Scientist: A tryptophan sits in a proline-rich loop at this site on the target, a methyltransferase domain-containing protein from Actinomycetota. Its partner is a 63-residue minibinder.

Target sequence: MTHTHPPHPTTQPTEAADFWEARYRDSDRVWSGRPNPLLVREASDLTPGAALDLGCGEGADAVWLAARGWQVTGVDISPTALERAAAHAAEAGVGDRTTWERHELGATFPQGSFDLVNAQFLQSPVPLARERVLRQAADAVVAGGTLLIVMHGGWPSWQSEPPFEADFPTLEGTLAELALPEADWSVETMAAVRKECVSPQGAVGFREDNVWRLRRHRGRDQVRV

Starting binder: MSIKIRHVRNEYGEYVEVYLNIDGVVYKYVFLLELFSLYIGNLEDVIRKFGEIVPPEEFEEVE

Backbone model:
């Protein structure tokens, strides 16, 4: 008995993985190769320890952290991106401070506990996974450690209308979604940071990224004990 | 339907050119590299709405 197959959906949960893997395979370089400026700004004064880089791509952030003395675990869905990240770390002389793991965040999450968890631009077309992934990220931070989150805050100013309805979580909304107990966490940075951007046609404008730097307290946070 | 992608760096910044071939009609749209991951689940819809129809040989020229 043959069954009539349903029409294929136009989008599937793994389409992003297949798309990004193919894209990495078709290009020598996908991203700028420079660390995120907000990572540099917010993490430069931290004491190096164990770091987790969620969605590490070709490794720019992870390599920057490793060069500063961090022991970095970088995770990404694309095996090609991870191979390039490892090559970049070796080229930078920090390969012995990096570990690369393939994860589809939302389905799997790396083991371990970290002094810094770095979550840059976890704004993928896989909904719900971001909220769960960010909660798992918080759980992976050691006592006294830091959770650093950066997300896009909106479309560029020169974009006359949104190309589609996108999820741009607010500063307050993201913090609420994490549901971190105030007895156990402090907000060290929570800000929208504006940066200049130029359209493909040369129109100069700006866009914003949102940043959260969250500190996990050491043990029970008891005042006057 | 088939897709090809090319990275571009120019005097304005870094961008991603996306070519979408739908039944022999080729659409082109240029995305800001830093935001490209936001578009990935909506590429067809965005390119159909905002894309420029280009000669098919442009699709074939993309590596």

Colleague: That is the target's Trp155, contacted by Leu38 and Tyr39 of the binder's first helix. All structures here are computed, and every change in binding reflects how a model rates the predicted interface, not a measurement.

Scientist: Each step is compared with the reference, the best design so far. In the binder's first strand, Ile5 rests against the target's Phe19. What does I5L do?

Colleague: It is predicted to impair binding severely, with no reliable placement of the binder. Leucine is just as hydrophobic, so the cause may be shape: isoleucine branches nearer the backbone, which suits strands.

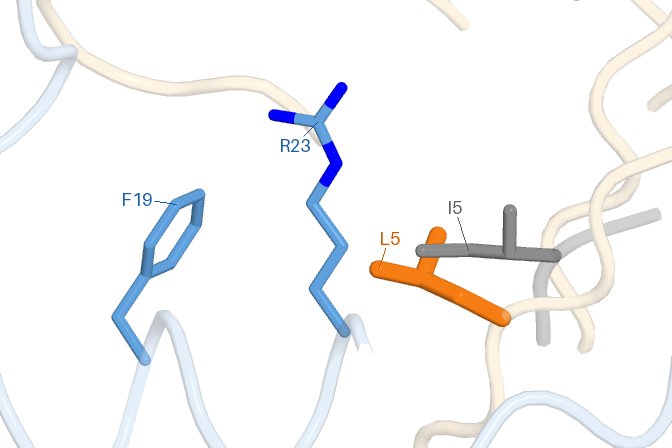
I5L near the target's Phe19 and Arg23, with the old side chain gray, the new one orange and target residues blue. These views use one predicted model apiece and draw its polar contacts as dashes; the text follows the consensus of the predictions, so the two can differ.

Scientist: Along that strand, His7 hydrogen-bonds to the target's Arg23 and lies against it and Val30. How about H7I?

Colleague: The modelled interface improves, and this becomes the reference. Ile7 only grazes the target's Arg29, while the binder's Ile40 loses contact with Phe19 and Pro125. The contacts don't explain the gain, though isoleucine may support the strand better.

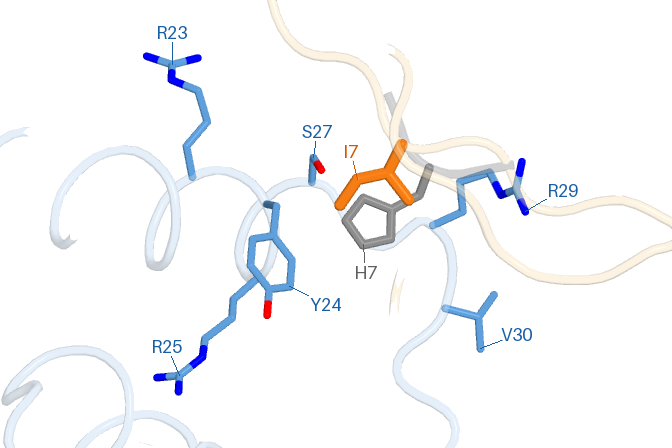
H7I with the target's Arg23, Arg29 and Val30.

Scientist: The binder's loop residue Glu34 forms salt bridges with the target's Lys195 and Arg207. What happens with E34D?

Colleague: It comes out far behind in the prediction. Asp34 keeps the Arg207 bridge and touches His152, but loses Lys195. The binder shifts, and its Leu38 and Tyr39 leave Trp155. Aspartate, one carbon shorter, probably cannot reach both positive charges.

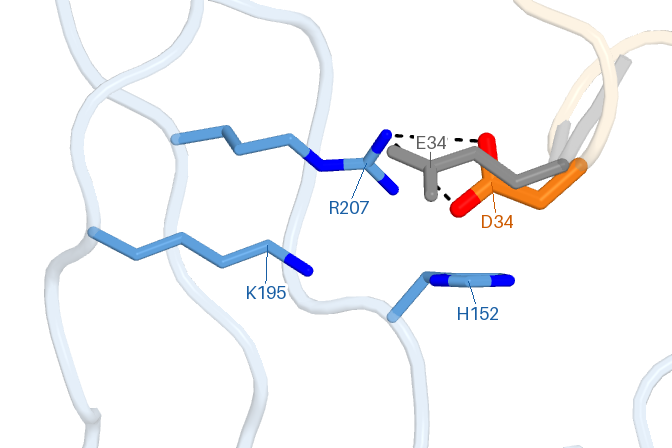
E34D with the target's His152, Lys195 and Arg207.

Scientist: In another binder loop, Tyr12 lies against the target's Val198 and Gly202. What about Y12R?

Colleague: This variant is predicted to bind much more weakly. The binder moves, and Arg12 finds no consistent partner. In this setting, a flexible charged chain apparently fails to replace the ring's packing.

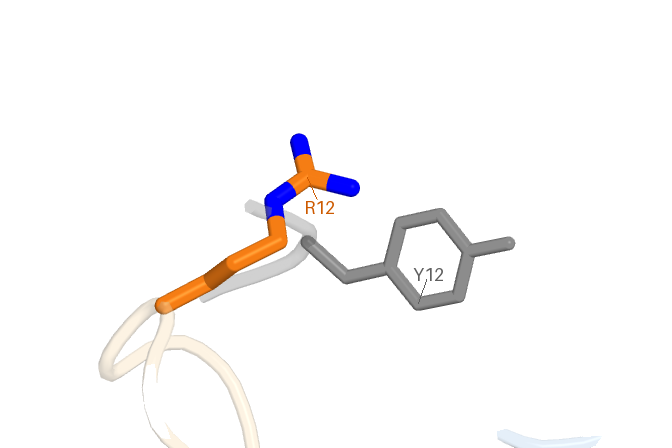
Y12R with the old binder laid onto the new pose and no target residue near enough to draw.

Scientist: Take L32K/L35V/N42R. The binder's Leu32, in the third strand, contacts the target's Trp158. In its loops, Leu35 meets His152, Pro156 and Arg207, and Asn42 meets Phe164.

Colleague: The combination is computed to be strongly unfavorable, and the binder's position becomes uncertain. Adding charges beside aromatic rings and shortening a packed leucine could each hurt, but their effects cannot be separated.

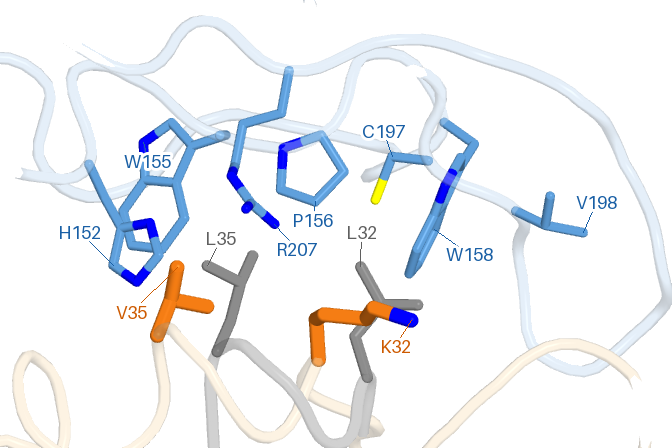
L35V and L32K with the target's His152, Pro156, Trp158 and Arg207.

Scientist: And L38V alone? The binder's Leu38 nestles against the target's His152, Trp155 and Phe168.

Colleague: The modelled interface deteriorates sharply, leaving no dependable pose. Valine is shorter and less suited to a helix, so it probably fails to fill that aromatic recess.

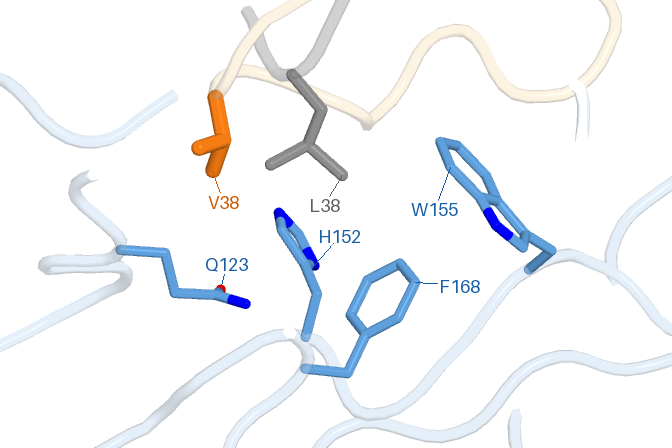
L38V laid onto the earlier design's pose, with the target's Gln123, His152, Trp155 and Phe168.

Scientist: The reference's Ile7 just brushes the target's Arg29. How does I7F fare?

Colleague: It falls far behind in the prediction, without a trustworthy docking arrangement. Both histidine and isoleucine are accommodated here, so the larger phenyl ring may be too bulky.

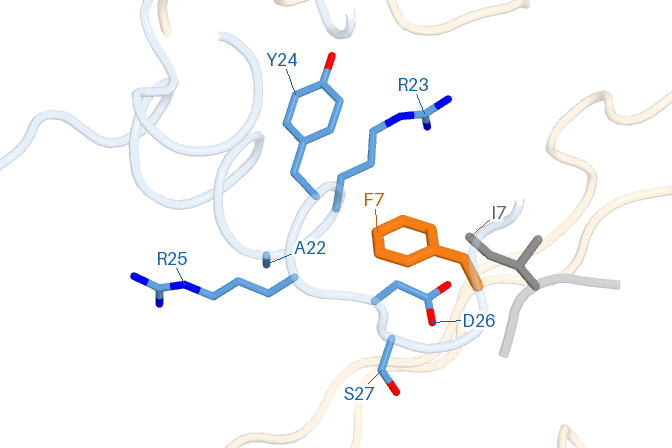
I7F with the target's Arg23, Tyr24 and Ser27.

Scientist: What about I7V/Y12L/I40T? Binder Ile7 skims the target's Arg29, Tyr12 covers Val198 and Gly202, and Ile40, in the first helix, has only a faint contact with Gln12.

Colleague: Together they are predicted to impair binding greatly, and no clear pose emerges. Each mutation trims a hydrophobic or aromatic side chain, which might cost packing, but this step singles out none.

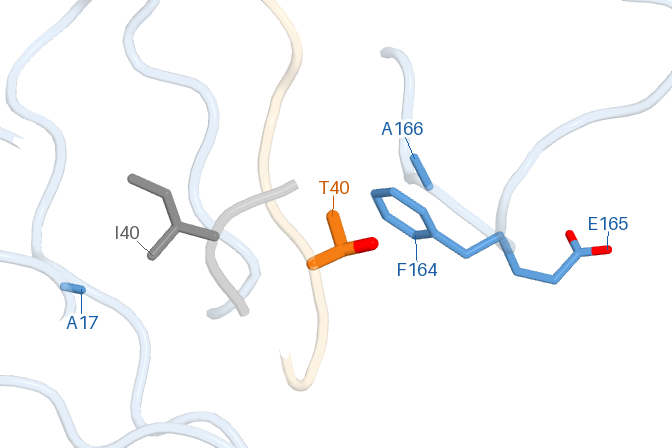
I40T laid onto the earlier design's pose, with the target's Ala17, Phe164 and Glu165.

Scientist: Back to the binder's Glu34, paired with the target's Lys195 and Arg207. What does E34R give?

Colleague: Much weaker predicted binding, with no credible placement. Arginine would bring a positive charge up to those positive residues. Taken with E34D, this suggests that both negative charge and reach matter.

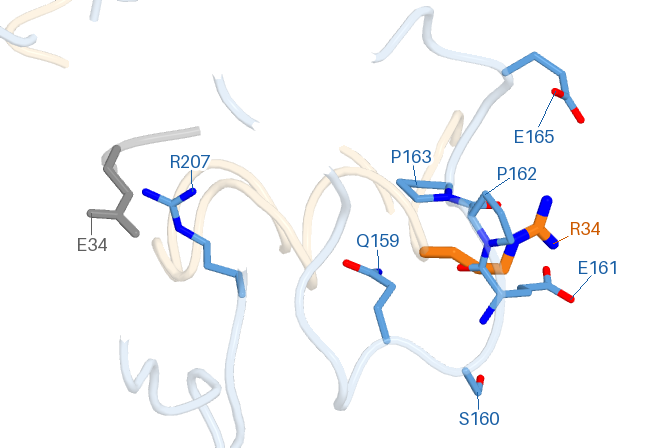
E34R laid onto the earlier design's pose, with the target's Glu161, Pro163 and Arg207.

Scientist: Suppose I7V comes by itself, replacing the isoleucine that grazes the target's Arg29.

Colleague: Predicted binding is essentially unchanged, and the reference keeps Ile7. Val7 settles against the target's Val30. Either compact, beta-branched residue seems to suit this strand, which points suspicion in the earlier combination toward Y12L, I40T or their interplay.

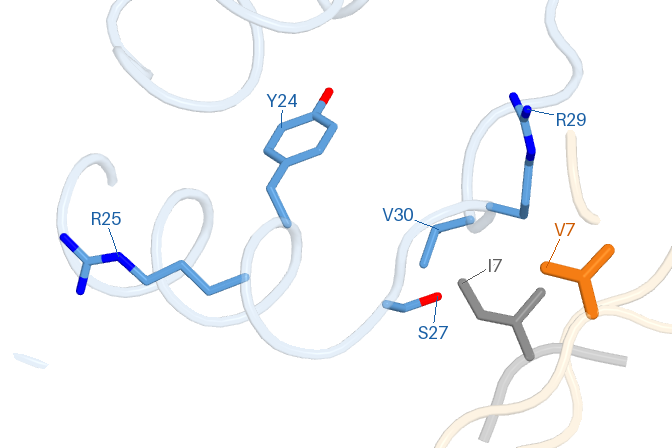
I7V with the target's Tyr24, Arg29 and Val30.

Scientist: Now E34D/S37H/F50Y. Binder Glu34 bridges the target's Lys195 and Arg207, Ser37 in the first helix has no regular partner, and Phe50 in the second lies on Glu161 and Pro163.

Colleague: This set is computed to be highly unfavorable, and the model cannot place the binder with confidence. E34D alone already carries a large predicted penalty, so we learn little about the other mutations, except that they don't rescue it.

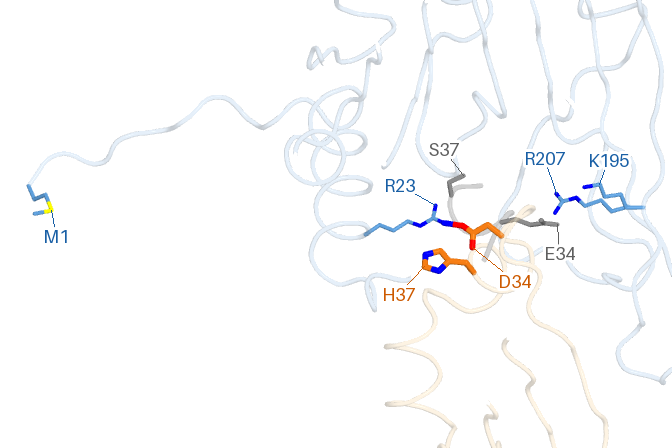
E34D and S37H with the target's Arg23, Lys195 and Arg207.

Scientist: How does L35H/L38E/V46M do? Binder Leu35 touches the target's His152, Pro156 and Arg207, and Leu38 touches His152, Trp155 and Phe168. Val46, in the second helix, meets Phe164.

Colleague: The modelled interface deteriorates badly, with no settled pose. Burying glutamate among aromatic rings is a plausible cause, since it must give up its water, but the other mutations may contribute.

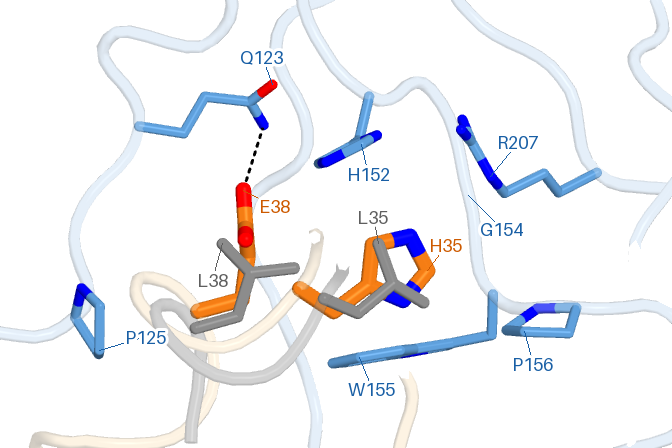
L38E and L35H with the target's Gln123, His152, Trp155 and Pro156.

Scientist: The binder's Asn42 sits in a loop against the target's Phe164. What comes of N42H?

Colleague: It is predicted to bind more tightly, so the reference now carries H7I/N42H. His42 contacts the same Phe164. Its ring may offer a broader packing surface than the amide while remaining polar.

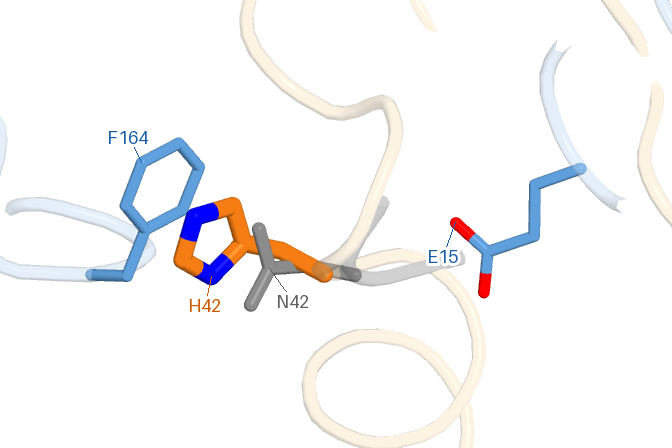
N42H with the target's Glu15 and Phe164.

Scientist: Consider Y29Q/L35Y/H42V. Binder Tyr29, in the third strand, lightly touches the target's Gln159. Leu35 rests on His152, Pro156 and Arg207, and His42 on Phe164.

Colleague: That comes out far behind in the prediction. Gln29 and Val42 keep the old partners, and Tyr35 adds Trp155 and a hydrogen bond to the target's Gly154 backbone. However, the binder shifts, breaking the salt bridges from its Glu34 to Lys195 and from its Glu14 to Arg34. The bulky tyrosine may displace its neighbor, though no mutation is isolated.

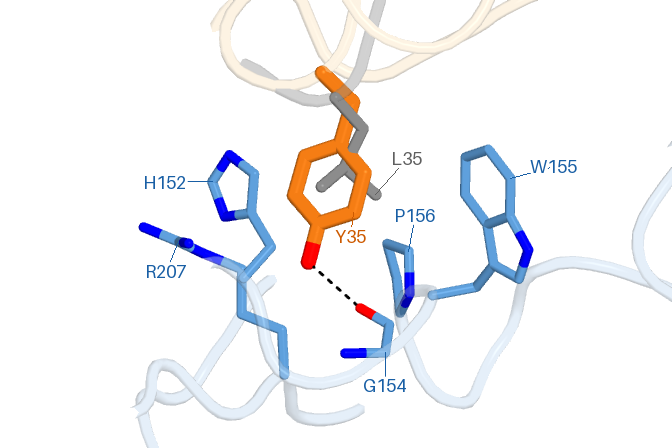
L35Y with the target's His152, Gly154, Trp155, Pro156 and Arg207.

Scientist: In this reference, the binder's Val46 scarcely reaches the target's Pro163 and Phe164. And with V46I?

Colleague: It is predicted to impair binding, and Val46 stays. Ile46 packs against both residues, and the binder's first strand gains contacts as the pose moves. But its Leu38 loses Trp155, and its Glu14 loses the bridge to Arg34. The extra bulk may tilt the binder away from more useful interactions.

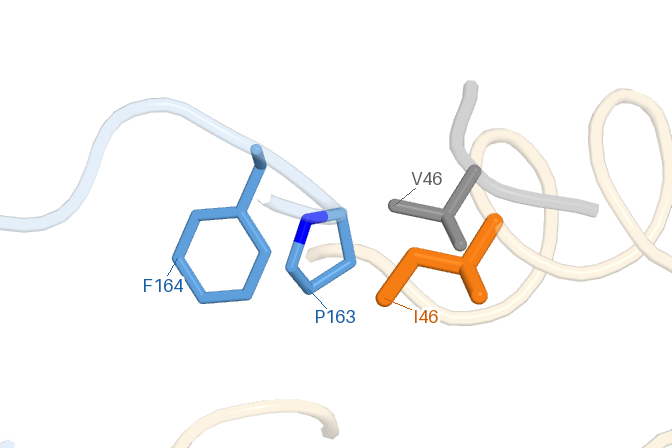
V46I with the target's Pro163 and Phe164.

Scientist: What about Y12R/S37R/I47A? Binder Tyr12 lies along the target's Val198, Gln201 and Gly202. Ser37 brushes Gln123 and Pro125, and Ile47, in the second helix, has no lasting target contact.

Colleague: The modelled interface improves, and all three mutations enter the reference. Arg12 packs against Val198 and Gly202 and hydrogen-bonds to the Pro200 backbone. Arg37 bonds to the target's Gly55 backbone, while Ala47 makes no steady contact. The pose adjusts, bringing the binder's Tyr15, Leu35 and Phe36 against the target's Val198, Trp155 and Val30, respectively.

Scientist: Yet Y12R alone is computed to be very unfavorable.

Colleague: Yes, in the earlier reference, which also lacks His42. Arginine's long chain can pack while its tip donates hydrogen bonds, but perhaps only when the surrounding binder positions it. The gain belongs to the combination.

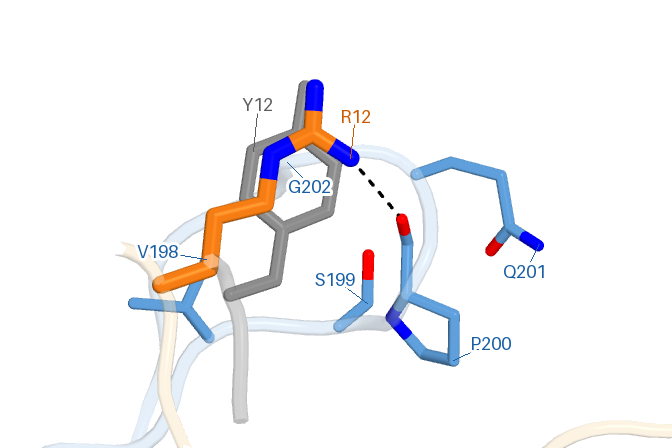
Y12R with the target's Val198, Pro200, Gln201 and Gly202.

Scientist: The binder's own Val30, in the third strand, touches the target's Pro200. What does V30A do?

Colleague: It comes out about level in the prediction, so valine is retained. Ala30 still meets Pro200, suggesting that a methyl group suffices there.

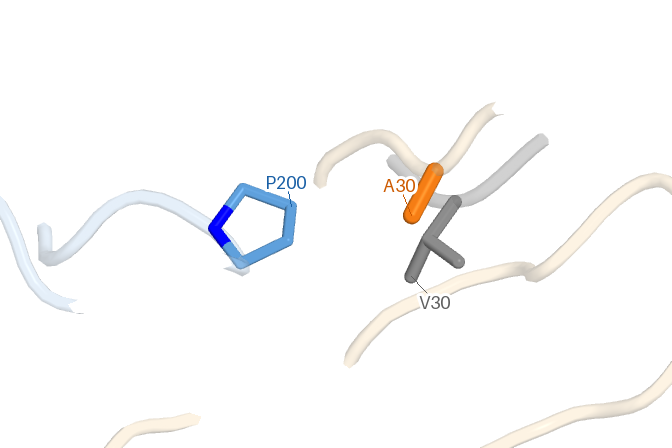
V30A with the target's Pro200.

Scientist: Which design is best overall?

Colleague: The one carrying H7I/Y12R/S37R/N42H/I47A. It comes out far ahead of the start in the prediction, with a confidently modelled interface.

Final binder: MSIKIRIVRNERGEYVEVYLNIDGVVYKYVFLLELFRLYIGHLEDVARKFGEIVPPEEFEEVE

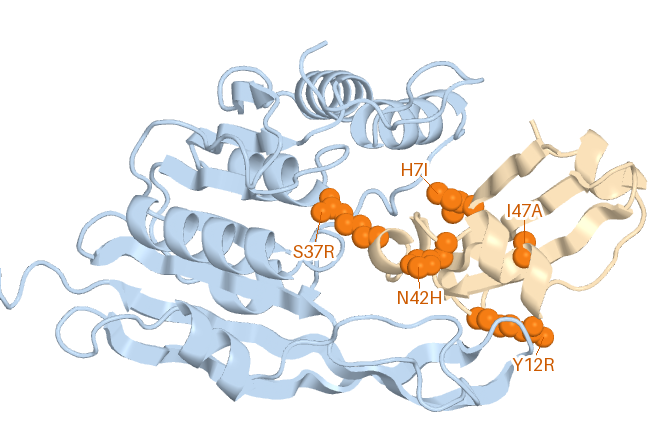
The final complex, with the target pale blue, the binder pale orange and side chains that differ from the start as orange spheres.

Scientist: So what does this target want from a binder?

Colleague: The predictions favor glutamate at binder position 34, long enough to bridge the target's Lys195 and Arg207, and leucine at 38, against His152, Trp155 and Phe168. The binder's Leu32, Leu35 and Tyr39 extend the packing across Trp158, Pro156 and Phe164, and its Tyr15 hydrogen-bonds to the backbone of Val198 and Ser199, although none of these is varied alone.

Elsewhere on the binder, they favor isoleucine at 5, isoleucine or valine at 7, histidine at 42 beside the target's Phe164, and valine at 46, while 30 accepts valine or alanine. Arginines at 12 and 37 reach the target's backbone, but are favored only as a set with Ala47 in the His42 design.

They disfavor shortening or reversing the charge of Glu34, shrinking Leu38, switching Ile5 to leucine, and adding bulk at 7 or 46. New contacts seem a poor trade when they pull the binder away from Trp155 or break its salt bridges.